Nanobody substitutions against a Pelagibius DUF4440 protein

The target is a DUF4440 domain-containing protein from Pelagibius: MNAETEIAEVLYTLEARLMDPLVRCSPSVVDGLLSDDFVEFGSSGRVYDKAIMIEALRQDPGFDGPRTIINFKALELSSLVVLVTYRIRETGTIRSSIWRSNGEYWEMVFHQGTRSASG

The starting design is this nanobody, numbered sequentially rather than by an antibody scheme: QVQLVESGGGLVQAGGSLRLSCAASGFTFSNANVAWYRQAPGKEREWVAAIYAEGGSTRYADSVKGRFTISRDNAKNTVYLQMNSLKPEDTAVYYCNVLDIKNKRLVEYYWGQGTQVTVSA

Modelled complex:
Amino acid sequence: MNAETEIAEVLYTLEARLMDPLVRCSPSVVDGLLSDDFVEFGSSGRVYDKAIMIEALRQDPGFDGPRTIINFKALELSSLVVLVTYRIRETGTIRSSIWRSNGEYWEMVFHQGTRSASG
Amino acid sequence: QVQLVESGGGLVQAGGSLRLSCAASGFTFSNANVAWYRQAPGKEREWVAAIYAEGGSTRYADSVKGRFTISRDNAKNTVYLQMNSLKPEDTAVYYCNVLDIKNKRLVEYYWGQGTQVTVSA
């Protein structure tokens, strides 16, 4: 397994962790996954910063159904910055994230959800 | 070594009550989020209830609100699911699912082996 495959597996794991309702109920765990300068453009058009996202996930963690990552791809933009793209099977939305490493751990800097063009 | 053991299942008539337990060894529930799931034969596993480590907040699936109560006893390292007004539709294997939060960057997931609940008409 090469270094690019290992990074992709790590980032898949971290993306999946952020989708877990038990994680979403834990502000401390979500805090560790998001950078302080985190921004999300949600599929509804709402903009989130880190504090807004932590509270939104705590209020609605997603226990009502599974969220399955499909078509996961990781593109190293640099040794410390990776673009991740995937789709959520259940909602049909397409997703992108930018992850940044400080040499010790990865944090999500940016996330965007987009509704599928087929609709 | 970490173990989760569910117990308290059994056969009960409709309208009856059972209390399930999820007892942990090898870690403490004080920093764990816990959810109960259930799976009936031929159906997908579904979420039932959750209790959070911080603040003790609870959430319930609509199908069990008002009938089931989740609670935690940290001294006994155990989470309970009190099930009242049981219906035949509650028949399932009940599983406890645990997120053990070691720190904000280190979490571990555990599942119990399940306990059978059977509610007769």

All structures and outcomes here are computed predictions, untested by experiment.

The binder sits mainly on target residues 17–32. CDR1 meets L22, CDR3 runs across V23, V29 and G32, and CDR2 and framework W47 reach the loop carrying P61 and F63.

1. The first variant is N33→H in CDR1, where asparagine touches target L22 and hydrogen-bonds to its backbone and to S26. The predicted effect is weaker binding. Histidine keeps the L22 contact and S26 bond but loses the backbone bond, and its ring may be too bulky here.

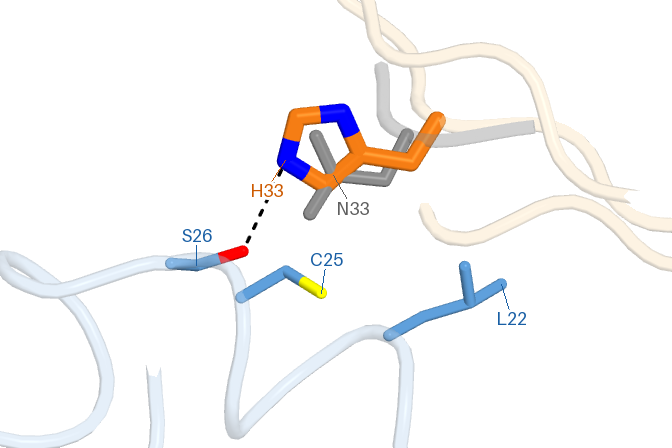
N33→H near target L22, C25 and S26, with the old side chain gray, the new one orange and target residues blue. These views use one predicted model apiece and draw its polar contacts as dashes; the description keeps to bonds found in a majority of the models.

2. Next come N33→D, R59→Y and V98→P. Besides N33, this replaces an arginine that touches target P61 and bonds to the R58 and Q59 backbone, and a valine that grazes L22. Together they sharply decrease predicted affinity. No reliable pose emerges, and the blame cannot be divided.

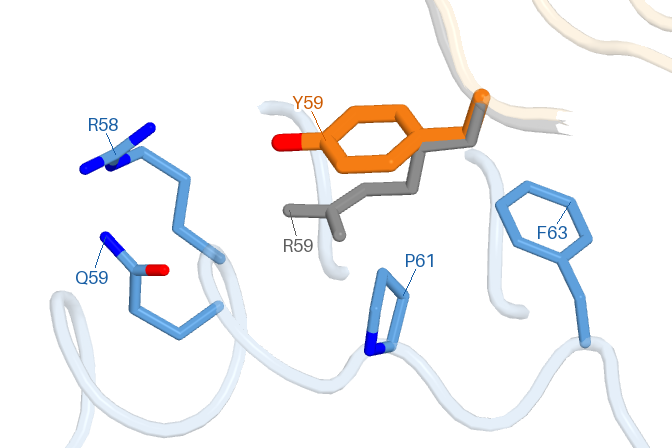
R59→Y, overlaid on the earlier pose, near target R58, Q59, P61 and F63.

3. Y52→F removes the hydroxyl from a CDR2 ring resting on target C25. Modelled against the target, the variant shows essentially unchanged affinity. F52 also touches F63, while binder R105 loses its bond to the G32 backbone. The hydroxyl seems dispensable.

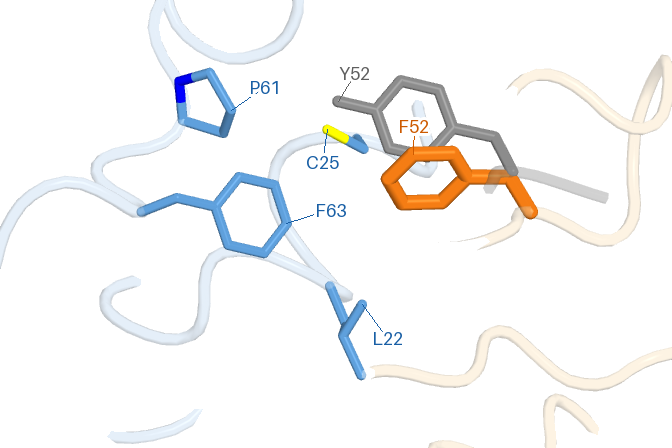
Y52→F near target L22, C25, P61 and F63.

4. L99→I and R105→T alter CDR3. The leucine covers target L22 and V23, while the arginine contacts G32 and target Y105 and forms a salt bridge with E107. The complex is predicted to be far weaker, with no dependable pose. Either new side chain, branching close to the backbone, could be a poor fit.

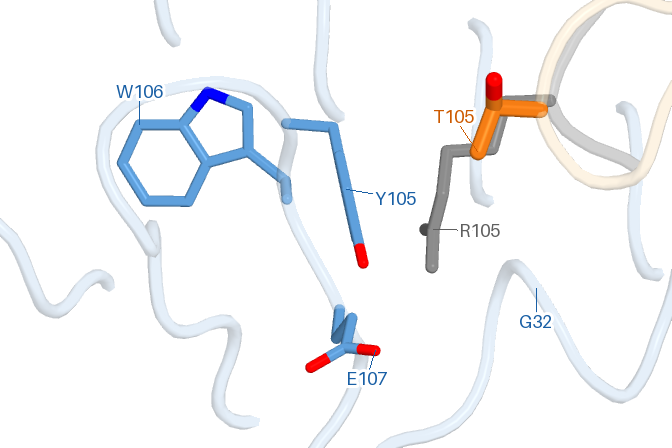
R105→T near target G32, Y105, W106 and E107.

5. Y109→F changes a CDR3 ring lying against target D20. This strengthens predicted binding and becomes the best design so far. F109 keeps D20 and adds V23, suggesting that a less polar ring settles better beside that valine.

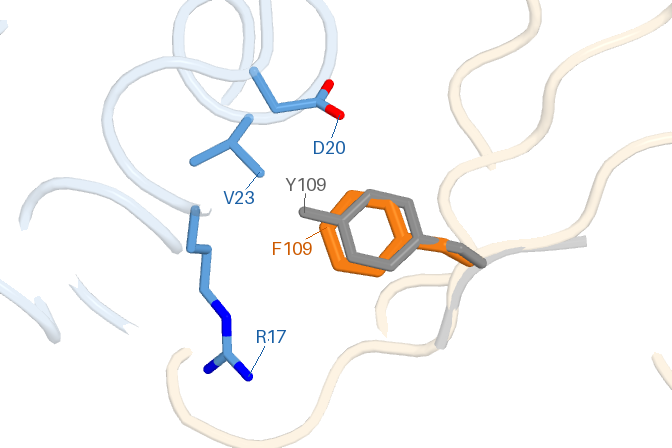
Y109→F near target R17, D20 and V23.

6. This variant combines Y52→F, S57→P and R105→Y. Y52 now touches target C25 and F63, S57 has no lasting contact, and R105 meets G32, Y105 and E107. Computed affinity hardly moves, so none is kept. The new tyrosine lies against G32 and target Y105, perhaps compensating for the lost hydrogen bond and salt bridge.

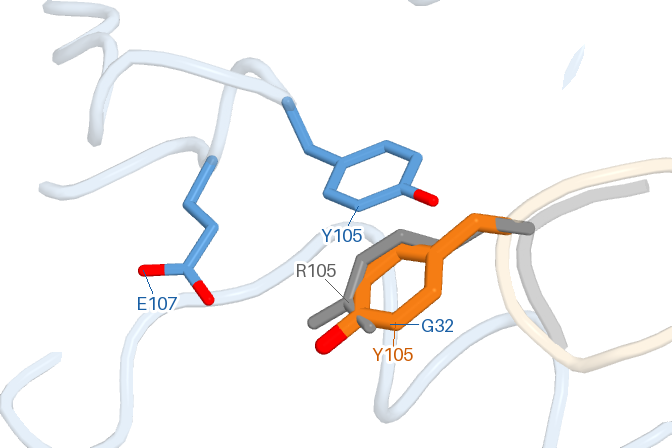
R105→Y near target G32, Y105 and E107.

7. Y52→F and R105→Y return with N33→S, which replaces the asparagine bonded to target L22 and S26. The prediction is a gain in affinity, and all three carry forward. S33 touches L22 without either hydrogen bond, F52 adds L22, and binder R59 loses its Q59 bond. Comparison with variant 6 hints that serine makes room for the ring, though the two also differ at position 57.

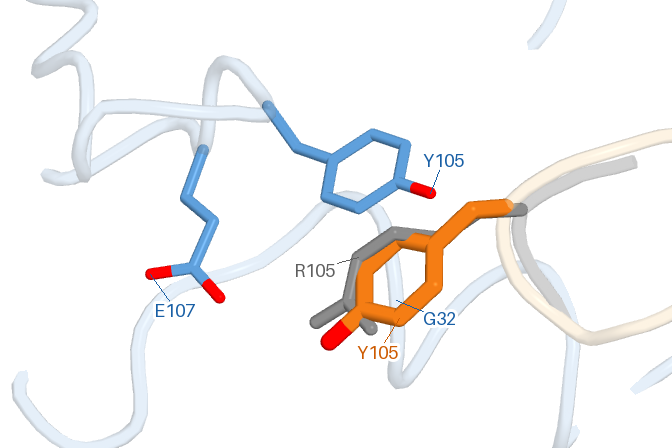
R105→Y beside target G32, Y105 and E107.

8. G56→D adds charge at a CDR2 position with no stable target contact. The modelled complex binds about as tightly as the best design so far, and the glycine stays. D56 finds no partner, and binder R59 no longer sits near the like-charged target R58, with no evident benefit.

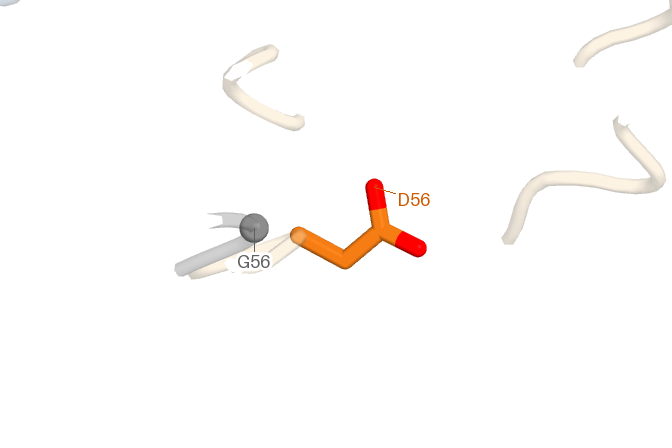
G56→D, with no target residue close enough to show.

9. R59→S and K104→Y replace two positive residues. R59 holds the target's R58 backbone and P61, while K104 touches G32 and pairs with D31. Predicted binding weakens greatly, leaving no trustworthy pose. Losing either polar anchor could be responsible.

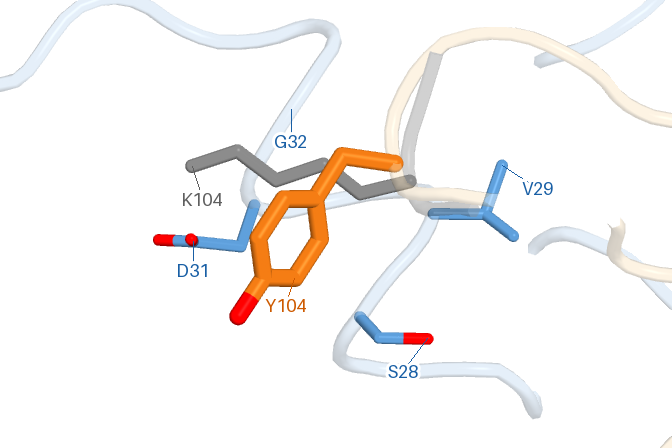
K104→Y near target S28, V29, D31 and G32.

10. V98→P now comes alone, at the CDR3 valine that just brushes target L22. It decreases predicted affinity sharply. The binder adopts another pose, with a backbone hydrogen bond from P98 to target R17. Proline probably distorts the base of CDR3, which may also account for variant 2.

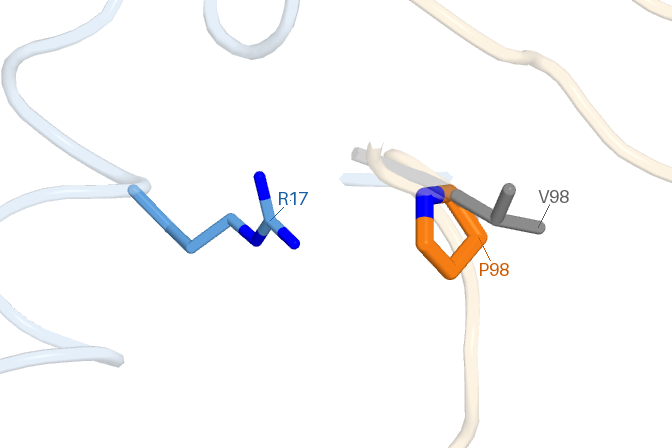
V98→P near target R17, with the old binder overlaid on the new pose.

11. K104→F replaces the lysine that meets target D31 and G32. The computed result is a large loss of affinity. F104 touches target V29, G32 and Y105, while binder Y105 shifts from G32 to L14 and L33, and S33 leaves L22. The added hydrophobic contact apparently cannot make up for the missing salt bridge and rearranged packing.

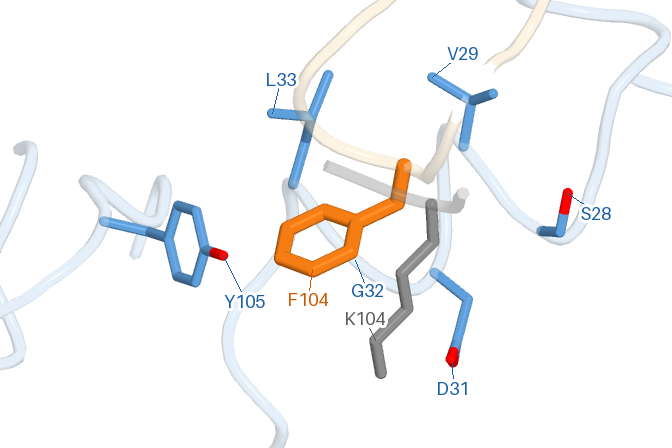
F104 replacing K104 near target S28, V29, D31, G32, L33 and Y105.

12. F52→W enlarges the ring on target L22, C25 and F63, and Y105→R replaces the one on target G32 and Y105. The complex is expected to bind less tightly than the best design so far. Arginine recovers the E107 salt bridge and G32 backbone bond, but binder positions 33 and 52 both lose L22. Tryptophan may crowd that corner, though it is not tested alone.

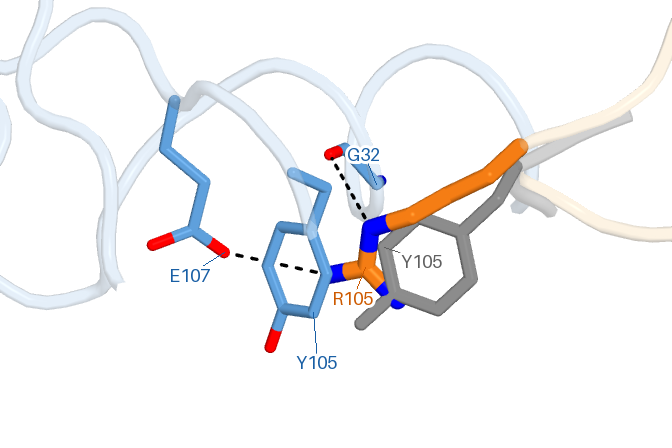
Y105→R near target G32, Y105 and E107.

13. L99→Y puts an aromatic ring where leucine covers target L22 and V23. This greatly weakens modelled binding, and no convincing pose is found. With variant 4, it suggests that this patch is selective for leucine's shape.

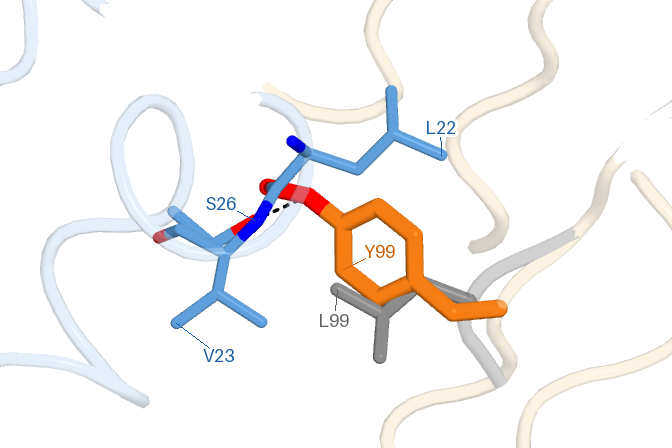
L99→Y near target L22, V23 and S26.

14. S57→P in CDR2 and D100→Y in CDR3 replace residues with no steady target contact. The pair increases predicted affinity, and both are kept. Neither gains a lasting contact, and R59 parts from target R58's charge, as it does without benefit in variant 8. The contacts do not explain the gain, though loop shape might.

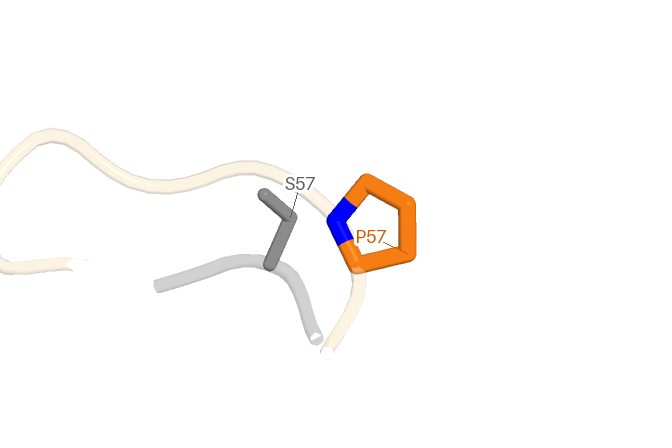
S57→P, with no target residue close enough to show.

15. Y105→L replaces the binder ring lying against target G32 and Y105. The prediction is a large drop in affinity. Leucine touches both residues, but binder S33 loses L22, and binder E54 loses contact with S26 and P27. Tyrosine and arginine may offer a reach or flat surface that leucine lacks.

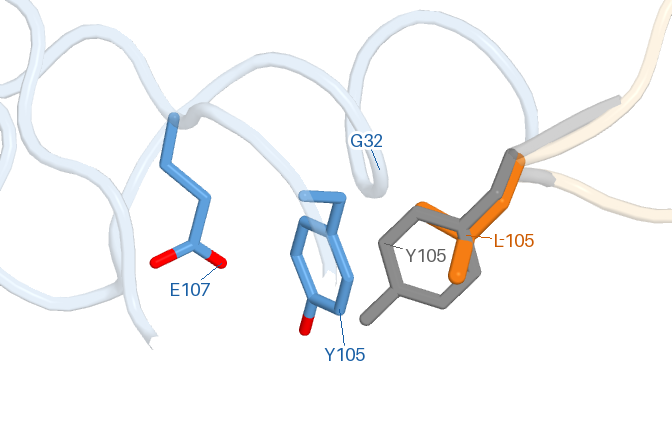
Y105→L near target G32, Y105 and E107.

16. This variant combines A50→V, E54→G and F109→R. A50 touches target F63, E54 lies along S26–S28 and hydrogen-bonds to S28, and F109 covers D20 and V23. The modelled complex is far weaker than the best design so far. The binder relocates, with V50 on target M1, R109 paired with E9, and G54 without a steady partner. Any of the three could have dislodged it.

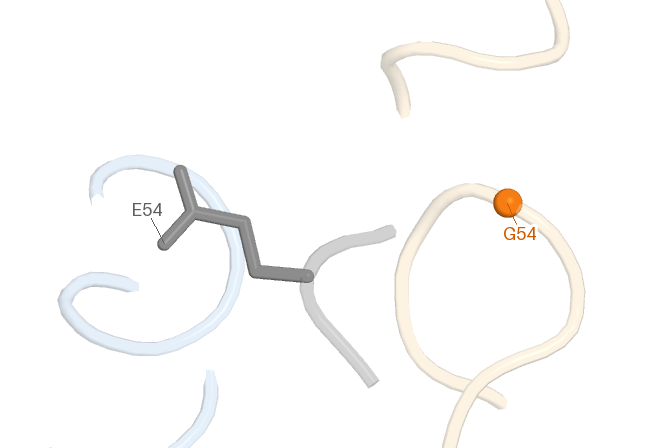
E54→G, with the old binder overlaid on the new pose and no target residue close enough to show.

The overall best is variant 14, carrying N33→S, Y52→F, S57→P, D100→Y, R105→Y and Y109→F. It has a confidently modelled interface and is predicted to bind far better than the start: QVQLVESGGGLVQAGGSLRLSCAASGFTFSNASVAWYRQAPGKEREWVAAIFAEGGPTRYADSVKGRFTISRDNAKNTVYLQMNSLKPEDTAVYYCNVLYIKNKYLVEFYWGQGTQVTVSA

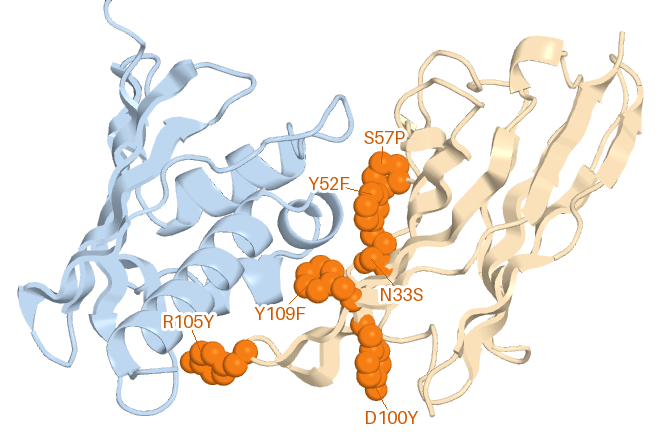
The final complex, with the target pale blue, the binder pale orange and the substituted side chains as orange spheres.

The predictions favor close hydrophobic cover of target L22, V23, C25 and F63, using binder L99, F109 and an aromatic ring at 52, with small S33 alongside. W47 and A50 also meet F63, and I101 and V107 meet V29. At the edges, they favor lysine at 104 for target D31, and tyrosine or arginine at 105 against target G32 and Y105. The final design also keeps E54 bonded to S28 and R59 to the R58 backbone, though neither is tested alone, and carries P57 and Y100 together without steady target contacts.

The substitutions to avoid, by these predictions, are histidine at 33, proline at 98, tyrosine at 99, phenylalanine at 104 and leucine at 105. Extra hydrogen bonds or salt bridges seem a poor trade when they come with looser packing around target L22.